# Mutating a minibinder against a Methylobacterium cupin domain-containing protein

The target is a cupin domain-containing protein from Methylobacterium.

Target sequence: MASHVHHGPGPDAIIGGMRITYLARSDETADGLGIYRVDMDPHAPGAGLHRHARLTETFAVEAGRLALRVDGADHDLGPGDFALIPPGVAHAFANRGDRPVRFTLSFAPALGREGFSRAWRGWPRKAASRIRPR

Starting binder: MERKELIKEIKKFLKSIFPGVRFKISETGNYLIIEFSSKLDRKDRGKLYFASYELQQALKDTFKLEIIFNF

Computed backbone of the complex, before any changes:
Amino acid sequence: MASHVHHGPGPDAIIGGMRITYLARSDETADGLGIYRVDMDPHAPGAGLHRHARLTETFAVEAGRLALRVDGADHDLGPGDFALIPPGVAHAFANRGDRPVRFTLSFAPALGREGFSRAWRGWPRKAASRIRPR
Amino acid sequence: MERKELIKEIKKFLKSIFPGVRFKISETGNYLIIEFSSKLDRKDRGKLYFASYELQQALKDTFKLEIIFNF
């Protein structure tokens, strides 16, 4: 495995109010590690509740404050704070504040989401609006 | 729309973008749980991640949605 130095401004992907830069990609680490930088706009929703069966995920907050739900508990992470999410543990995150948030995600083994840039065909908004409770 | 009709629409969406991927949708109260049981290669994991994000955004005001990835 060769050394890797990242020199680039990003972002490599944008979804909602999140900008994602792939600092260490799965094909650069033989699926052993993934590292992404995430920049979130104020009030941006993040990933909803989910869990991974076979990887560990970490959050390292660099700037702003990140709302993180882990294993049913809510946390407010600021610069220098860190969270490690073992396999099977449900989690979600968002920027609920008025300031931008930057954090670094890591995954071991790699998440491997870097190879798809055409995930645009989302659920139609009209179909979703028909499901509101009455 | 009844929950059964909603679940049917969710299944149609997932099948249209993931032909051949196995998944199970369960419900408990106002939770929907979508569990993916097929192994996905790296090329398809990004697609699943973005589809899951879109689904969660579309349903955020109606259901609590939990997604279980096989990776």

All structures and outcomes below are predictions from a structural model, unverified by experiment.

## Trial 1: L6→Y/L40→V

Compared with the baseline (the best design so far, here the starting binder), L6→Y/L40→V shows a predicted gain in affinity. In the binder's first helix, Y6 rests on target I131 as leucine did, while loop position 40 has no lasting contact either way. Elsewhere, binder Y49 reaches target H52 and binder A58 reaches target R132. These additions may help, but neither mutation is clearly responsible. Both are carried forward.

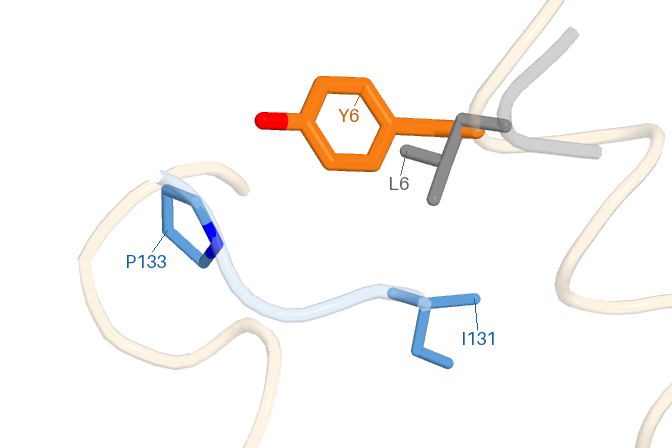
L6→Y near target I131 and P133, with the old side chain gray, the new one orange and target residues blue. In every panel, a dashed line is a polar contact in that particular model; the discussion ignores those that don't recur across predictions.

## Trial 2: R42→E/R45→I

The predicted outcome for R42→E/R45→I is a large loss against the baseline, with no reliable bound pose. Both positions lie in the binder's second helix. R42 forms a salt bridge with target D31, which glutamate would be expected to repel, whereas R45 only grazes target A110 and L111. Both mutations are discarded.

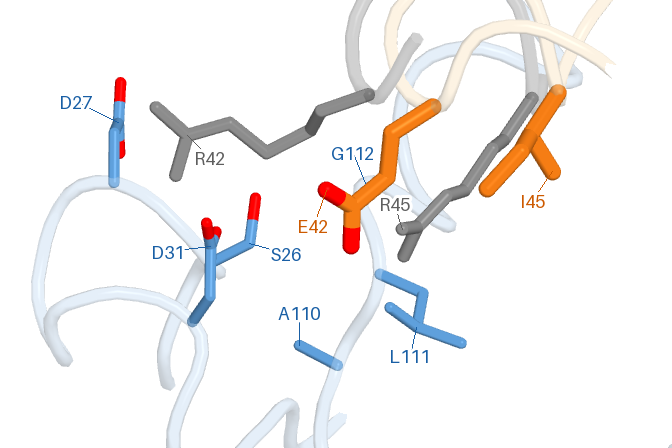
R42→E/R45→I with target S26, D27, D31, A110, L111 and G112.

## Trial 3: K47→P/E66→Y

Once K47→P/E66→Y is introduced, the binder is predicted to bind more tightly than the baseline. On its third strand, E66 touches target L49 and forms a salt bridge with target R51. Y66 instead hydrogen-bonds to R51 and lies against target L49, H50, R51 and A90. In the second helix, P47 gives up lysine's contact with target F116 and only brushes target G115 and S117. The ring's broader coverage is a plausible benefit, although it is not tested alone. Both mutations join the baseline.

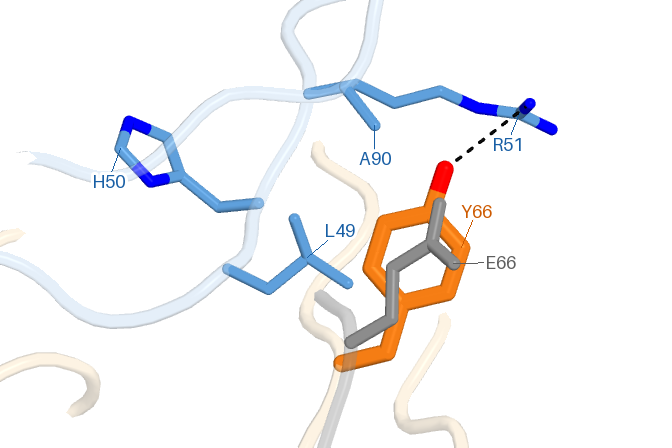
E66→Y with target L49, H50, R51 and A90.

## Trial 4: I17→V/L65→E

In the I17→V/L65→E variant, predicted recognition of the target stays near the baseline level. Shortening I17 in the first helix reduces its packing on target W120 to a light touch. Position 65, on the third strand, skims target L49 as either residue. Neither original contact appears essential, and the baseline stands.

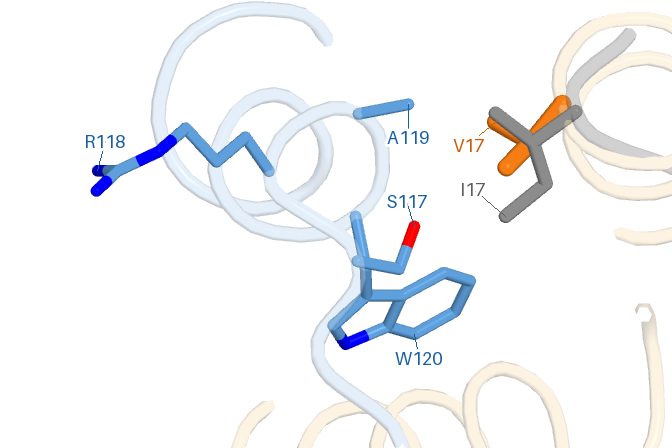
I17→V with target S117, R118, A119 and W120.

## Trial 5: F18→W/E54→F

F18→W/E54→F appears neutral for predicted binding relative to the baseline. Binder loop position 18 makes no stable contact before or after. In the second helix, E54 lies against target I15 and W120, while F54 contacts target W120, W123, A128 and I131. However, binder Y6 loses target I131 and binder L55 loses target W123, so the ring may mostly redistribute the packing. The pair is not kept.

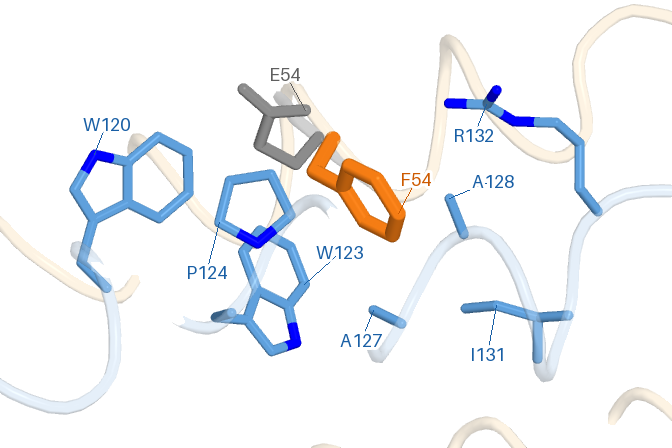
E54→F with target W120, W123, P124, A127, A128, I131 and R132.

## Trial 6: R42→F/N70→S

Compared with the baseline, R42→F/N70→S shows a large predicted loss of affinity. F42 trades the salt bridge with target D31 for packing on target L111, G112 and R113. Near the binder's C-terminus, N70 only grazes target A53 and R54, whereas S70 hydrogen-bonds to target R51. The pose shifts, and binder E54 and L55 lose their contacts with target W120 and W123, respectively. The new contacts apparently fail to compensate, and the baseline is retained.

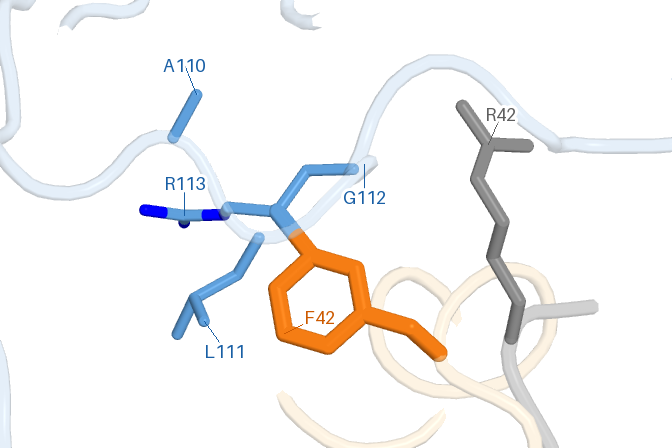
R42→F with target A110, L111, G112 and R113, the old binder superimposed on the new pose.

## Trial 7: R42→K/K43→H

For R42→K/K43→H, the computed outcome is a large loss against the baseline, and the binder cannot be placed with confidence. Binder K43 has no persistent target contact to lose. Lysine keeps the charge at position 42, so pairing with target D31 may also require arginine's reach and flat guanidinium group, though an effect of H43 cannot be excluded. Neither mutation is kept.

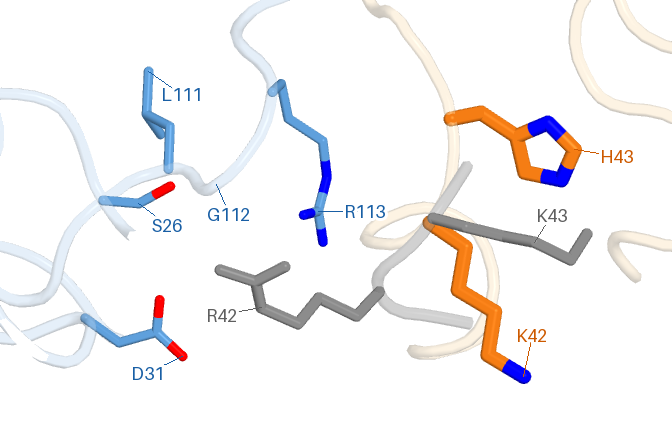
R42→K/K43→H with target S26, D31, L111, G112 and R113.

## Trial 8: F13→W/R45→Y

With F13→W/R45→Y in place, the binder is predicted to be much weaker than the baseline. In the first helix, F13 contacts target W120 and W123, but the bulkier W13 retains only W123. Y45 removes a positive charge near target R54, yet hardly reaches target L111. The pose moves, and binder Q56 loses its hydrogen bond to the backbone of target L49. Either larger ring could cause the displacement, and both are discarded.

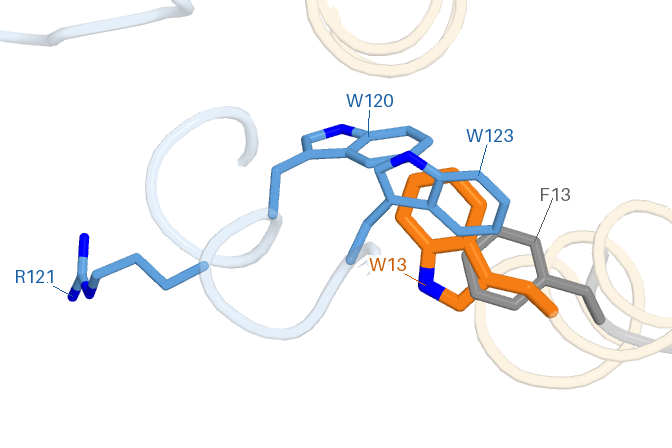
F13→W with target W120, R121 and W123.

## Trial 9: M1→F/Y49→E

In the M1→F/Y49→E variant, predicted recognition is better than in the baseline. The binder's N-terminal residue moves from target R134 to the hydrophobic target I131. In the second helix, Y49 merely packs against target R113, whereas E49 forms a salt bridge with it. Both mutations match side-chain chemistry to a partner, so either may contribute, even as binder Q57 loses a hydrogen bond to the backbone of target G46. This variant becomes the baseline.

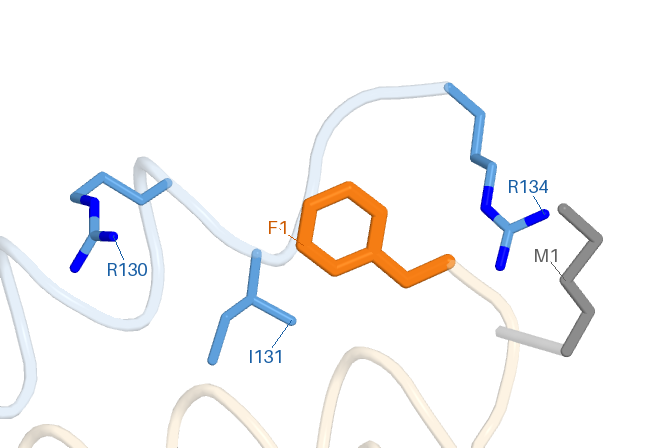
M1→F with target R130, I131 and R134, the old binder superimposed on the new pose.

## Trial 10: F13→L/F71→Y

F13→L/F71→Y seems to leave predicted binding at the baseline level. L13 keeps target W123 and exchanges target W120 for A127, suggesting that a smaller hydrophobic side chain suffices here. The binder's last residue, 71, only brushes the surface around target R54 and L111 with either ring. The baseline is unchanged.

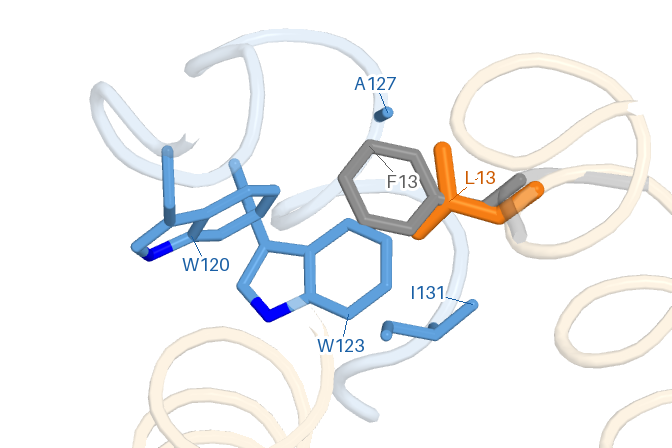
F13→L with target W120, W123, A127 and I131.

## Trial 11: E9→Q/S38→A

Compared with the baseline, E9→Q/S38→A shows essentially no change in predicted affinity. In the first helix, E9 rests on target I131 and Q9 on target W123, so the charge seems dispensable. Binder loop position 38 has no lasting contact in either form. Neither mutation is adopted.

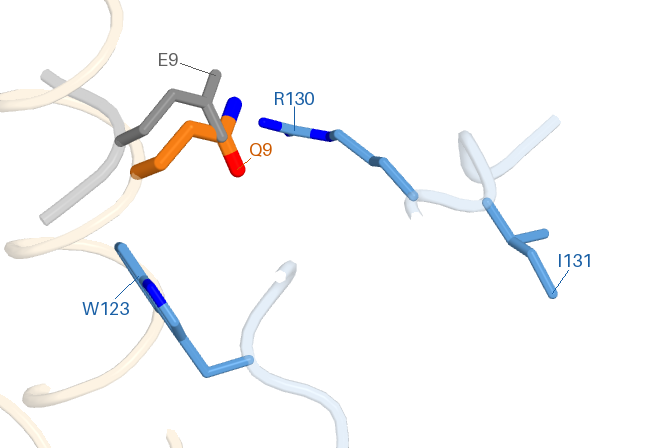
E9→Q with target W123, R130 and I131.

## Trial 12: F1→E/F69→D

The predicted result for F1→E/F69→D is a large loss relative to the baseline. E1 abandons the contact with target I131. On the third strand, D69 keeps the backbone hydrogen bonds to target R51 and A53, and adds a hydrogen bond to target H52 and a salt bridge with target R113. It loses the phenylalanine's packing on target H50, however. The polar gains probably cannot repay the removal of both rings, and the pair is dropped.

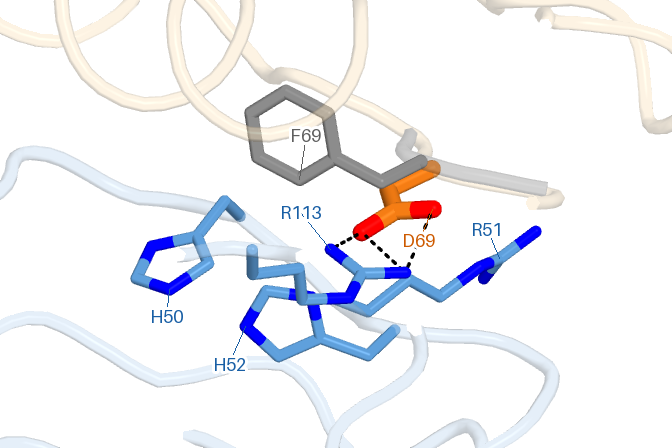
F69→D with target H50, R51, H52 and R113.

## Trial 13: E9→D/Q56→P

Once E9→D/Q56→P is introduced, the binder is predicted to be weaker than the baseline. D9 leaves target I131 for a salt bridge with target R130. P56 still touches target G48 but cannot make glutamine's hydrogen bonds to the backbone of target G48 and L49, and binder Y53 loses target H50. Proline may also distort the second helix, making it the likelier cause. The baseline stays.

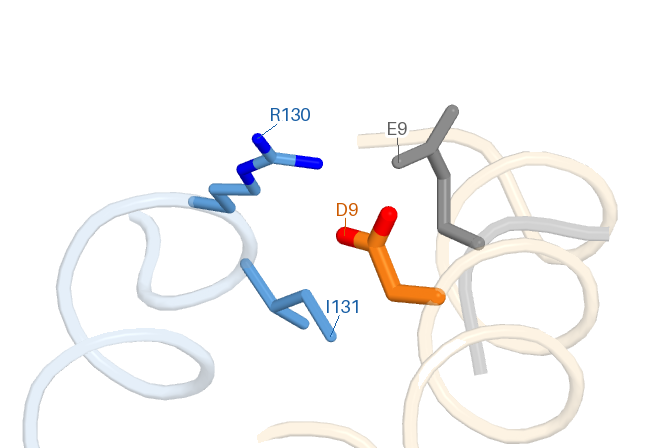
E9→D with target R130 and I131.

## Trial 14: Y53→I/F69→Y

In the Y53→I/F69→Y variant, predicted recognition remains comparable to the baseline. In the second helix, I53 gives up tyrosine's packing and hydrogen bond with target H50, but keeps target A47 and gains target I15. Y69 reproduces the phenylalanine's contacts with target H50 and H52 and its backbone pairing, consistent with a site that suits an aromatic ring. The pair is not carried forward.

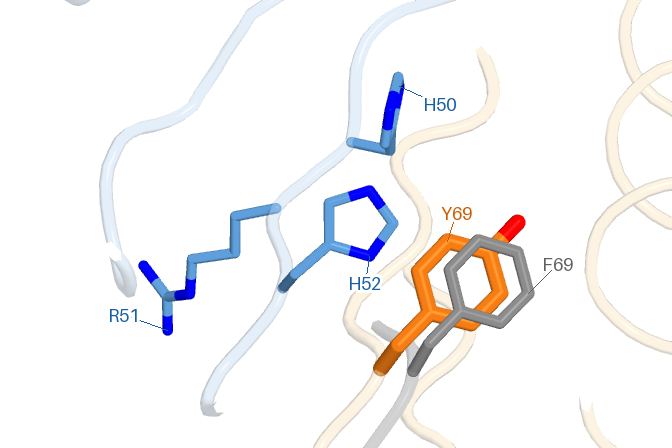
F69→Y with target H50, R51 and H52.

## Trial 15: R42→M/L55→T

R42→M/L55→T appears to hurt predicted binding severely relative to the baseline. Uncharged M42 loses target D31 and G112 and only skims target G115. Further along the same helix, the smaller, polar T55 hardly reaches target W123, against which leucine packs. The pose shifts, and binder R45 loses its hydrogen bond to the backbone of target L111. Either mutation could be responsible, and both are discarded.

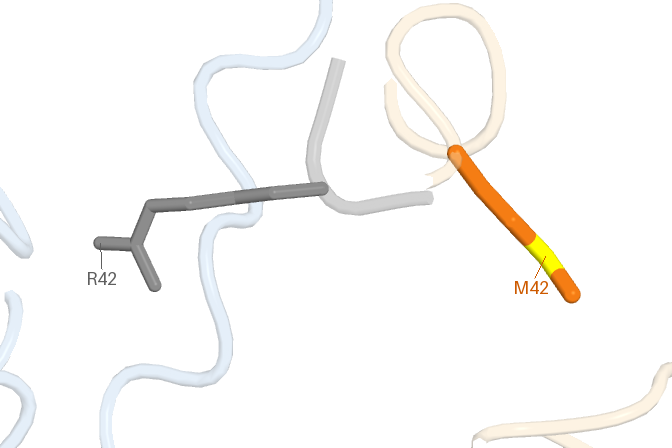
R42→M, with the old binder superimposed on the new pose and no target residue close enough to draw.

## Trial 16: L65→F/N70→S

Compared with the baseline, L65→F/N70→S shows a large drop in predicted affinity. F65 loses leucine's faint contact with target L49, and S70 again hydrogen-bonds to target R51. The binder shifts, separating its F50 from target I20 and its Y53 from a hydrogen bond with target H50. S70 also accompanies a shift in trial 6, which casts suspicion on it without isolating it. The baseline is kept.

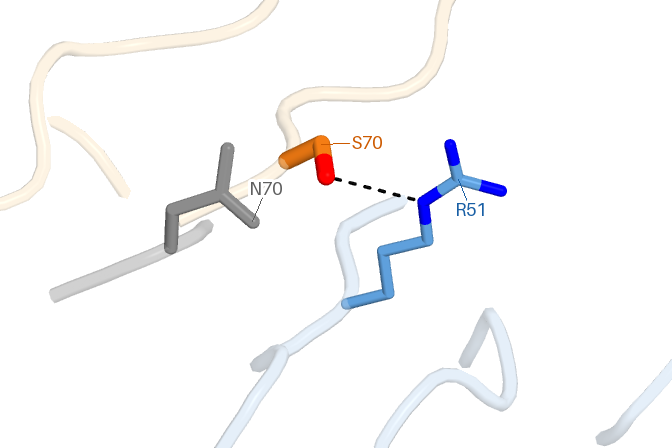
N70→S with target R51, the old binder superimposed on the new pose.

## Trial 17: G46→N/E54→D

The computed outcome for G46→N/E54→D is a large loss against the baseline, with no dependable pose. G46, in the second helix, lightly touches target G112, R113 and E114, and may leave no room for a side chain. Aspartate at 54 may be too short for the packing that glutamate and phenylalanine make on target W120. Without a pose these explanations remain tentative, and neither mutation is kept.

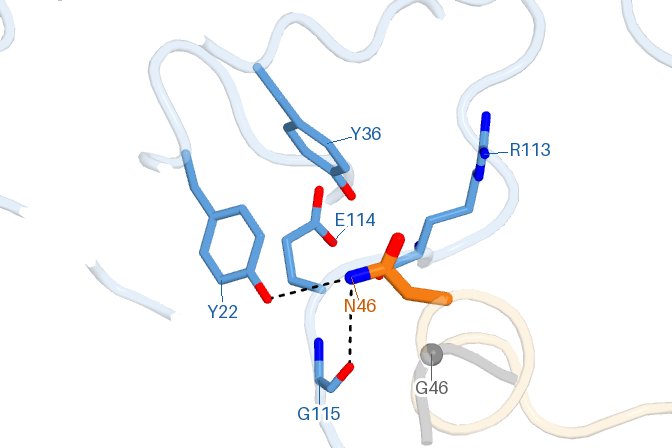
G46→N with target Y22, Y36, R113, E114 and G115.

## What the predictions favor

The best design comes from trial 9 and carries M1→F/L6→Y/L40→V/K47→P/Y49→E/E66→Y. It is predicted to bind far better than the starting design, with a confidently modelled interface.

Final binder: FERKEYIKEIKKFLKSIFPGVRFKISETGNYLIIEFSSKVDRKDRGPLEFASYELQQALKDTFKLYIIFNF

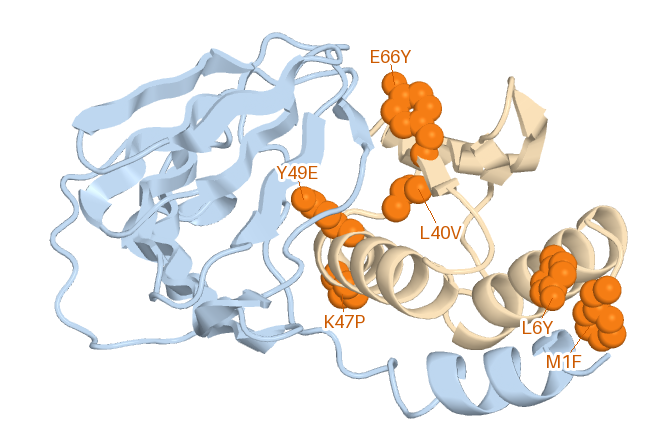
The final complex, with the target pale blue, the binder pale orange and side chains that differ from the start as orange spheres.

Along the binder's third strand, the predictions favor backbone pairing of I67 and F69 with target L49, R51 and A53. Aromatic side chains suit this edge: tyrosine at 66 over target L49 through R51, and phenylalanine or tyrosine at 69 against target H50 and H52.

In the second helix, they favor arginine at 42 for target D31, arginine at 45 for the backbone of target L111, glutamate at 49 for target R113, and glutamine at 56 for the backbone of target G48 and L49. Hydrophobic packing completes the interface, with binder F50 on target A13, I15 and I20, binder L55 and phenylalanine or leucine at 13 on target W123, and binder F1 on target I131.

The predictions argue against replacing binder R42, even with lysine, and against acids in place of binder F1 and F69. Proline at 56, serine at 70, tryptophan at 13, asparagine at 46 and aspartate at 54 also appear only in poorer variants. Because mutations come in pairs, each individual preference is an inference. Overall, the predictions favor new contacts that preserve the existing pose and packing over those gained at their expense.